A binder at this site has to satisfy two kinds of chemistry at once. The target, a bacterial YdhG-like domain-containing protein, presents strands rich in aromatic and other nonpolar side chains, bordered by loops with positive charges and exposed backbone groups. All structures here are modelled, and every stated effect on binding is calculated rather than measured.

Target sequence: MAGADNKTQPTAISPAAFIASLDDPRRKADAGVLLSWFEDVTGLEARMWGPSIIGFGRYRYKYATGREGEFLMTGFSPRKAAMSIYILPGYREMGDKLARLGKHKTGASCLYVKSLADIDLAVLREMVEDGLAYMRRTYETWDT

The starting design is a helical minibinder of 63 residues: MTKREIMIAYLNQYESILHMAGISPEKIEKMSNKELKKLVKEFYEYEEDEPDEKIEEVLKEED

Structure prediction before any mutation:
């Protein structure tokens, strides 16, 4: 079970309703494009995780201590500073694709993009497909 | 709360994202304050939309 303070847990809020609530028109437009794009690439329905994360699929993890959690297999979050994109563990092993992706930043686990106009969505599709394959072969997963 | 305790409590809110990064709770407990601050700075900039005065104060301090 994830820790009590973990705020990235599933919610019942509609992803479309969340996107409609965004103030920044450019972020809102990009989030709308990514919602449909991710649904197409993954073949999965979107669901909210915490207040602002739109996720596709689910995996379960377990630490050696017996502590468990669940999270999305892939997804995105329209944040104030950037669009966060969640692809596990692909960034560290996707250097050739990152070189072709366009303007981005990477952090500990996240890909950060200021505008979808800065990146090549065909390359992002390769990255998402690779990440999904990794998740499905590595963890117990669910499409919902 | 100490600066370290504030940083760890902040990062615990992101356990699922940290798991995707390969950063377990055990690894968090072993990180130096410098390493924790770097991670908190990333999450505060990119994963947080709301101001947090405690975190802003922690991030202003020189190492």
């Amino acid at each position: 079970m994830a820790g009590a303070d973990n705020k990235t847990q599933p919610t019942a809020i509609s992803p479309a309703a969340f996107i409609a609530s965004l103030d920044d028109p450019r972020r809102k437009a990009d989030a709308g494009v990514l919602l449909s794009w991710f649904e197409d690439v993954t073949g999965l329905e979107a669901r909210m995780w915490g207040p602002s994360i739109i996720g596709f699929g689910r995996y379960r993890y377990k630490y050696a201590t017996g502590r468990e959690g669940e999270f999305l297999m892939t997804g995105f979050s329209p944040r104030k500073a950037a669009m966060s994109i969640y692809i596990l563990p692909g960034y560290r092993e996707m250097g050739d694709k990152l070189a072709r992706l366009g303007k981005h930043k990477t952090g500990a686990s996240c890909l950060y993009v200021k505008s979808l106009a800065d990146i090549d969505l065909a390359v992002l599709r390769e990255m998402v497909e690779d990440g999904l394959a990794y998740m499905r072969r590595t963890y117990e997963t669910w499409d919902t | 709360m100490t600066k370290r305790e504030i940083m760890i409590a902040y990062l615990n809110q992101y356990e699922s994202i940290l798991h995707m990064a390969g950063i377990s709770p055990e690894k968090i407990e072993k990180m130096s304050n410098k390493e924790l601050k770097k991670l908190v700075k990333e999450f505060y900039e990119y994963e947080e939309d709301e101001p947090d005065e405690k975190i802003e104060e922690v991030l202003k301090e020189e190492d």

Its first helix lies against the target's Tyr59, Phe71 and Tyr86, while its third helix and the following loop meet Arg79, Ala108 and Tyr112. Each trial modifies the parent, meaning the best design so far, and is compared with it.

The first trial is Glu42→Asp/Asp49→Glu. The binder's Glu42, in helix 3, packs against the target's Gly107, Ala108 and Tyr112 and hydrogen-bonds to Tyr112 and the Ala108 backbone; Asp49, in the loop beyond, grazes Arg79. The pair comes out behind in the prediction. Glu49 gains a salt bridge to Arg79 and contacts with Pro51 and Ser52, but Asp42 keeps only the bond to Ala108. The shorter acid probably cannot reach Tyr112, although either substitution could be responsible.

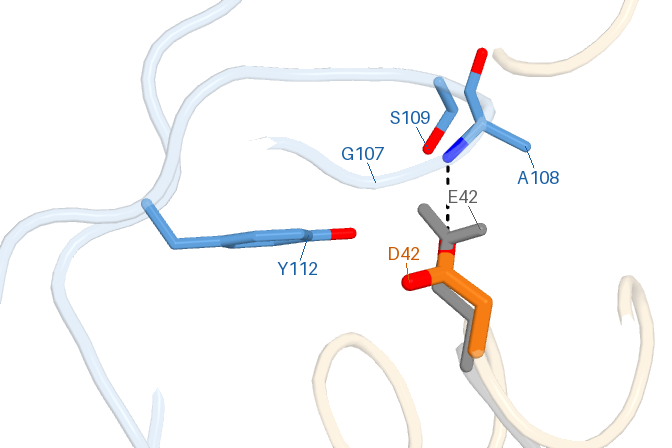
Glu42→Asp near the target's Ala108 and Tyr112, with the old side chain gray, the new one orange and target residues blue. The close-ups each come from a single predicted structure, whose polar contacts are dashed; only those that persist from model to model count as bonds in the text.

Met20→Leu alters a helix 1 residue nestled among the target's Tyr59, Phe71, Leu72, Tyr86 and Leu88. It is predicted to be tolerated, without gain, and the parent stays. Leucine keeps the three aromatic neighbors and trades the two leucines for Met135, suggesting that this pocket accepts more than one nonpolar shape.

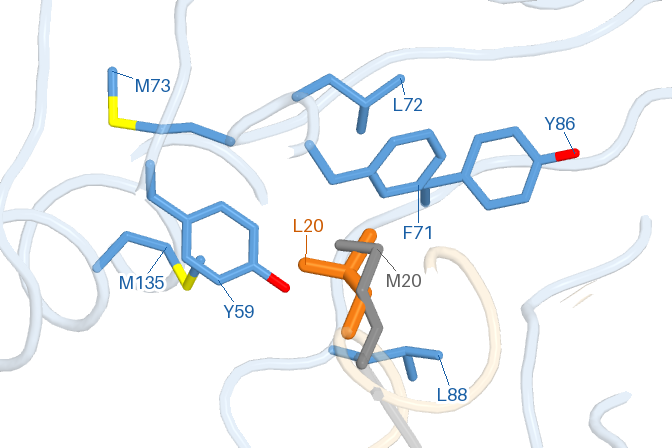
Met20→Leu among the target's Tyr59, Phe71, Tyr86 and Met135.

Glu47→Asn removes a helix 3 acid that forms a salt bridge and a backbone hydrogen bond with the target's Arg79, and also bonds to Ser84 and Tyr86. The calculation finds little difference, so Glu47 remains. Asparagine holds on to the backbone bond and the bond to Tyr86, which may matter more than the charge.

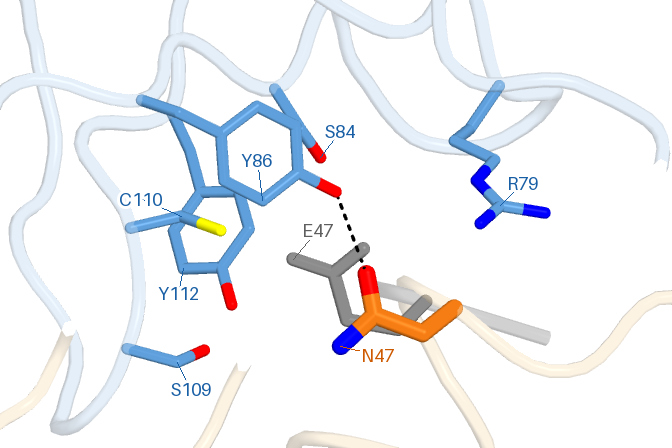
Glu47→Asn beside the target's Arg79, Ser84 and Tyr86.

Ser16→Leu/His19→Asn changes two positions in helix 1. Ser16 hydrogen-bonds to the target's Asn6 and Thr8 and touches Phe71, while His19 bonds to Tyr59 and lies against it, Tyr61, Tyr63 and Tyr139. This design is favored by the calculation and becomes the parent. Leu16 packs against Tyr61 and Phe71, Asn19 touches only Tyr63, and the helix gives up its hydrogen bonds to Lys7. Covering aromatic rings with leucine plausibly outweighs the lost polar contacts, but the credit belongs to the pair.

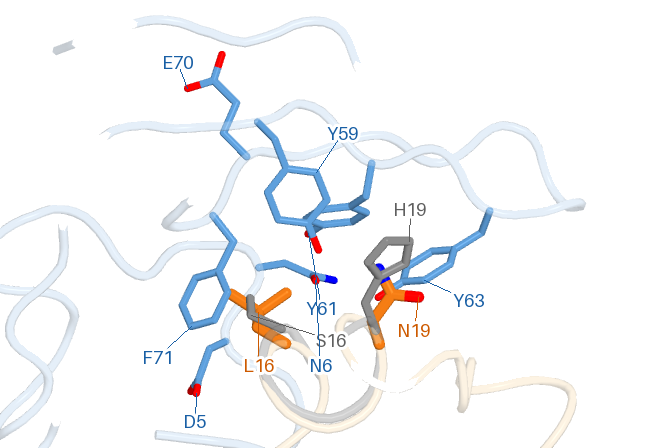
Ser16→Leu/His19→Asn by the target's Tyr59, Tyr61, Tyr63 and Phe71.

Next comes Ser24→Met/Glu42→Leu. Ser24, in the loop after helix 1, rests on the target's Tyr63, and Glu42 bonds to Ala108 and Tyr112. The combination is predicted to be severely damaging. No reliable binding arrangement emerges, so new contacts cannot be described. Leucine cannot make glutamate's hydrogen bonds, which is one possible cause, though Met24 may contribute.

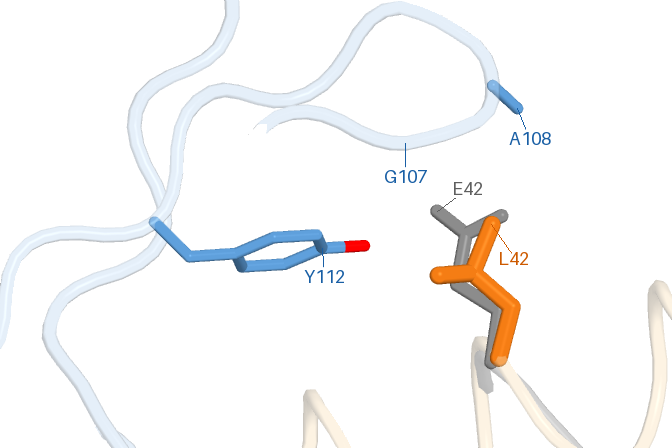
Glu42→Leu laid onto the parent's pose, near the target's Gly107, Ala108 and Tyr112.

Glu47→Tyr/Asp49→Val replaces two acids. Glu47 engages the target's Arg79, Ser84 and Tyr86, and in this parent Asp49 lies against Arg79 and Lys80, hydrogen-bonding to the latter's backbone. The variant falls far behind in the prediction, and the binder shifts on the target. Tyr47 keeps bonds to Arg79 and Tyr86 and reaches Cys110 and Tyr112, whereas Val49 makes no lasting contact. Since asparagine is tolerated at 47, tyrosine's bulk or the lost hold on Lys80 seems a likelier cause than the missing salt bridge alone.

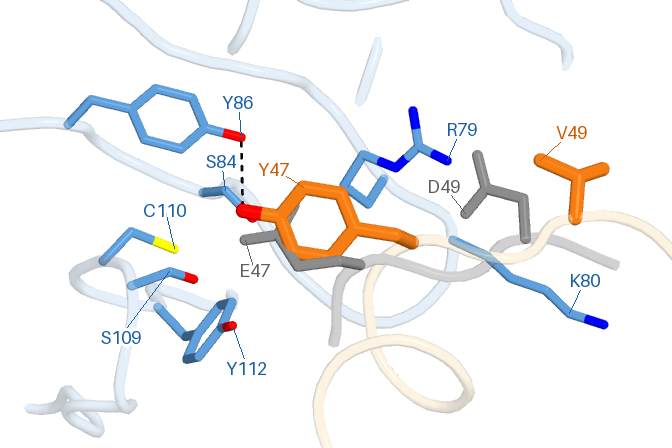
Glu47→Tyr/Asp49→Val around the target's Arg79, Lys80, Tyr86 and Tyr112.

Tyr46→Asp exchanges a helix 3 ring that packs against the target's Tyr112 for a small acid. The calculation disfavors it. Asp46 still touches Tyr112 and forms a salt bridge with Lys105, but the bridge between binder Glu47 and Arg79 disappears as Asp49 takes it over. An exposed ion pair may be poor compensation for an aromatic surface.

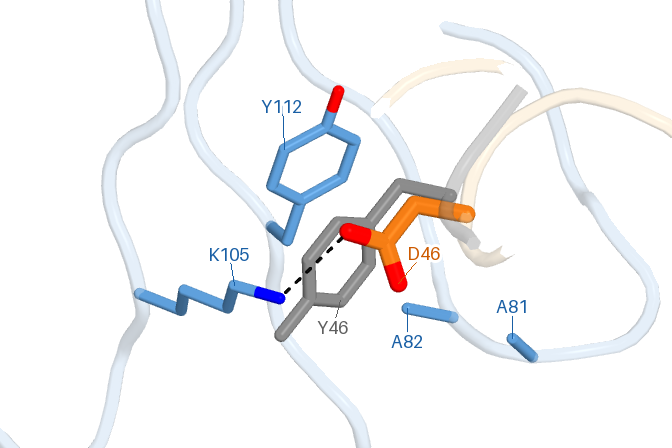
Tyr46→Asp near the target's Lys105 and Tyr112.

Ala21→Gly deletes a helix 1 methyl group that sits against the target's Ser109. The substitution is predicted to be advantageous and is carried forward. Gly21 itself only brushes Arg92, Ala108 and Ser109, but the backbones of binder Ile17 and Leu18 now hydrogen-bond to Ser109. Removing the methyl apparently lets the serine approach the helix, repaying glycine's usual cost in helix stability.

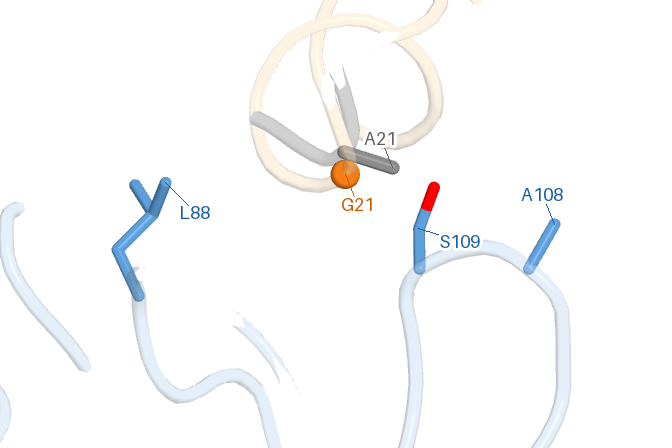
Ala21→Gly facing the target's Leu88, Ala108 and Ser109.

Leu16→Pro acts on the binder residue covering the target's Tyr61 and Phe71. The prediction is essentially unchanged, and leucine is kept. Proline contacts Thr8 and Phe71, and binder Glu15 picks up Tyr61, while Ile17 loses Ile53. These exchanges may roughly cancel.

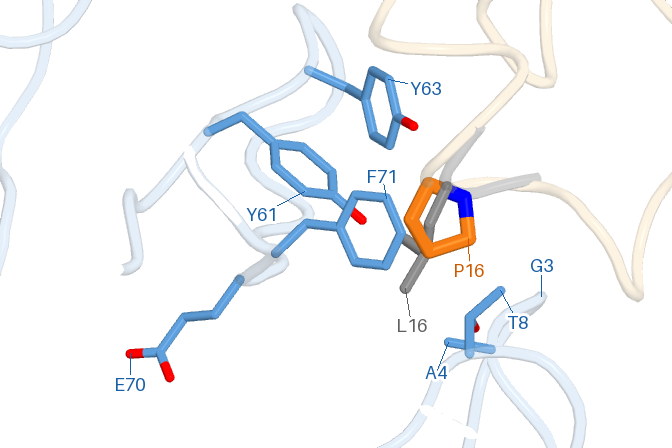
Leu16→Pro near the target's Thr8, Tyr61 and Phe71.

Leu16→Ser/Glu42→Pro changes both that contact with Tyr61 and Phe71 and the acid bonded to the target's Ala108 and Tyr112. It is strongly disfavored by the calculation. Ser16 retains only Phe71, Pro42 scarcely reaches Tyr112, and binder Leu18 loses its bond to Ser109. Proline removes the glutamate's hydrogen bonds and may distort helix 3, but serine's share of the loss is unknown.

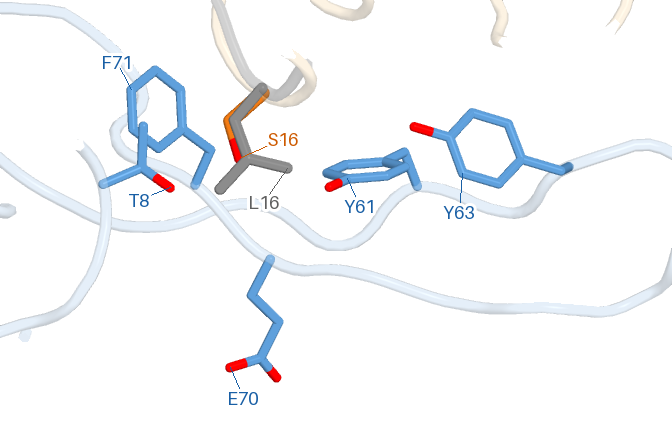
Leu16→Ser beside the target's Tyr61 and Phe71.

In Glu45→Met/Asp49→Trp, the outgoing helix 3 glutamate only skims the target's Ala81, while the aspartate holds Arg79 and Lys80. The parent stays ahead in the prediction. Met45 is just as peripheral, and Trp49 lies against Leu22, Pro78 and Arg79 without bonding to Lys80. Those lost bonds are the more obvious suspect.

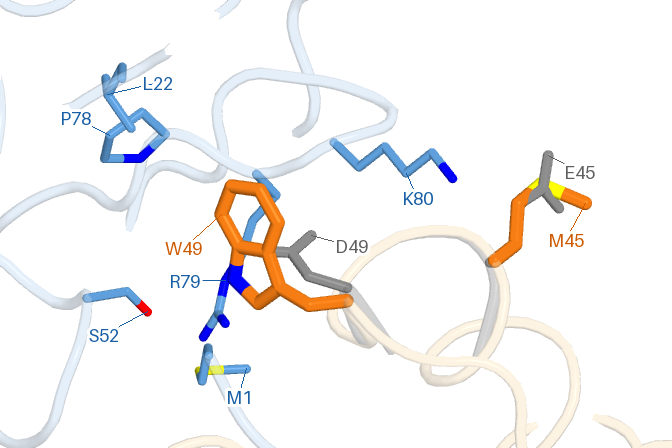
Glu45→Met/Asp49→Trp, with the target's Leu22, Pro78, Arg79 and Lys80.

Glu42→Tyr changes, on its own, the binder residue that bonds to the target's Ala108 backbone and Tyr112. It is predicted to be damaging. The tyrosine merely grazes Thr106, and the bonds from binder Leu18 to Ser109 and Tyr46 to Lys105 also vanish. Together with the earlier variants, this suggests that the position needs glutamate's combination of reach and hydrogen-bond acceptors.

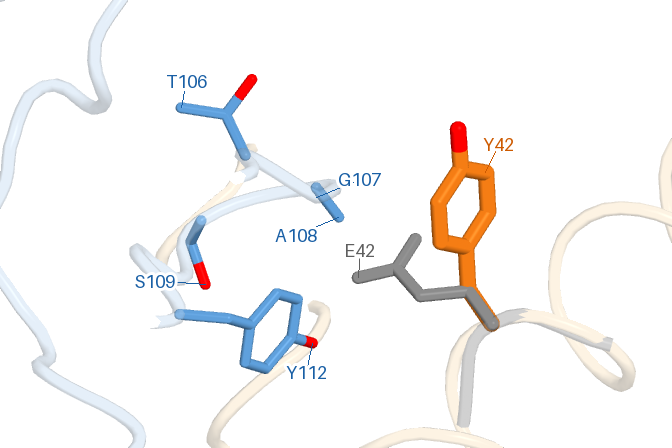
Glu42→Tyr near the target's Thr106, Ala108 and Tyr112.

Glu26→Arg reverses the charge of a helix 2 residue touching the target's Thr65. The computed effect is negligible, and the substitution is not kept. Arginine makes only glancing contact with Ala64, so this edge position probably contributes little either way.

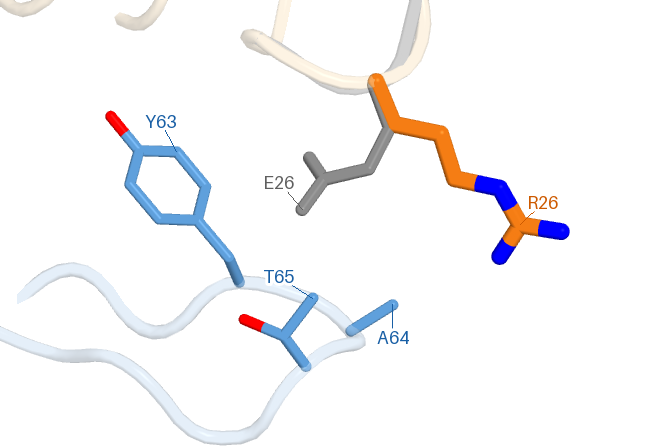
Glu26→Arg by the target's Tyr63, Ala64 and Thr65.

Glu48→Thr concerns a binder loop residue that pairs with the target's Lys7 in the starting design but has no persistent partner in the current parent. It comes out ahead in the prediction and gives the new parent. Threonine has no stable target contact either, and binder Tyr46 loses its bond to Lys105, so the contacts do not explain the gain.

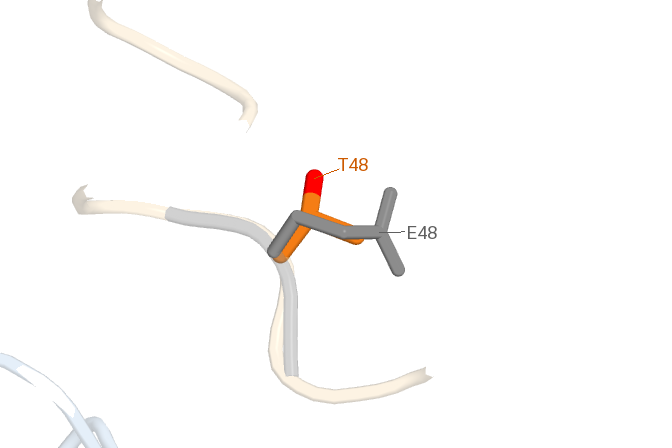
Glu48→Thr, with no target residue close enough to be drawn.

Asp49→Trp is now made alone, replacing the binder's contact with the target's Arg79 and its hydrogen bonds to Lys80. The calculation again disfavors tryptophan. The ring spreads over Leu22, Ser52, Pro78 and Arg79 but leaves Lys80, and binder Met20 loses Tyr59, although Gly21 gains a bond to Ser109. A small acid appears to suit this basic loop better than extra nonpolar surface does.

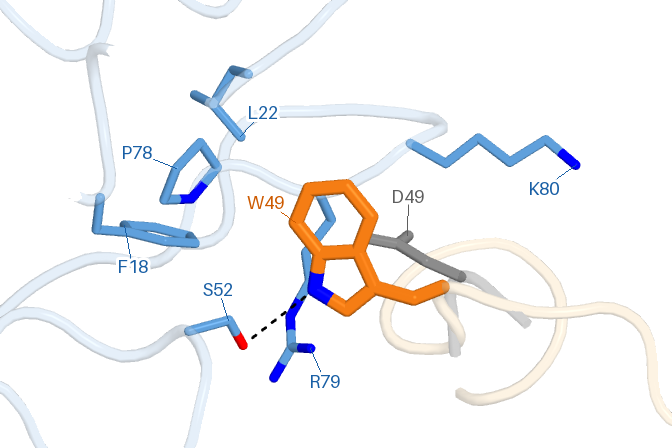
Asp49→Trp among the target's Leu22, Ser52, Pro78, Arg79 and Lys80.

Glu15→Tyr replaces a helix 1 acid that hydrogen-bonds to the target's Tyr63, packs against it and forms a salt bridge with Arg67. The variant comes out behind in the prediction. Tyr15 has only faint contact with Tyr61, Tyr63 and Arg67, so it seems to surrender both polar interactions without stacking in return.

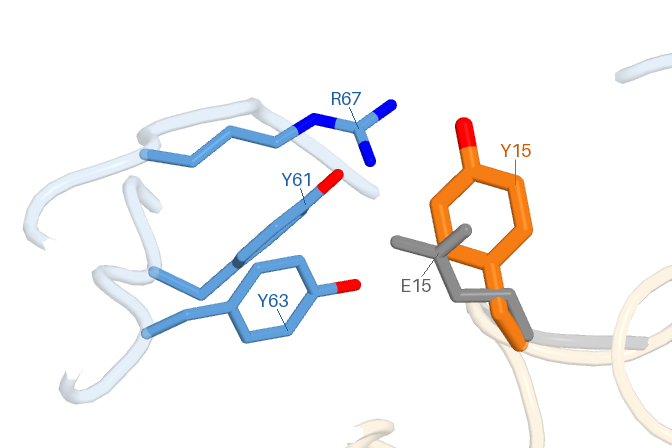
Glu15→Tyr near the target's Tyr61, Tyr63 and Arg67.

The best design overall carries Ser16→Leu/His19→Asn/Ala21→Gly/Glu48→Thr. It is far ahead of the start in the prediction, with a confidently modelled interface.

Final sequence: MTKREIMIAYLNQYELILNMGGISPEKIEKMSNKELKKLVKEFYEYETDEPDEKIEEVLKEED

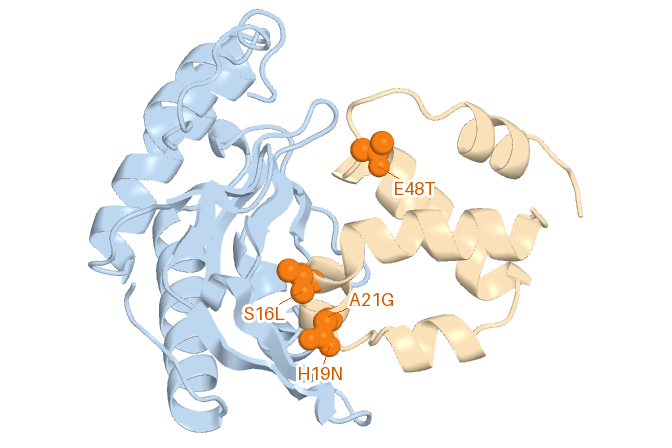
The final complex, with the target pale blue, the binder pale orange and the side chains that differ from the start as orange spheres.

Against this target, the predictions favor a nonpolar face on helix 1, with binder Leu16, Ile17 and Met20 covering the patch around the target's Phe71 and Tyr86. Leu16 is favored together with Asn19, and proline at 16 or leucine at 20 is tolerated. Glycine at 21 appears to leave room for Ser109 to bond to the helix backbone. Around this core, the calculations prefer Glu15 for Tyr63 and Arg67, Glu42 for Ala108 and Tyr112, Tyr46 against Tyr112, and Asp49 at the Lys80 backbone. Position 47 accepts glutamate or asparagine, and threonine is preferred to glutamate at 48 for reasons that remain unclear. The predictions argue against replacing Glu42, putting an acid in place of Tyr46, and exchanging the hydrogen-bonding acids at 15 and 49 for large aromatic rings.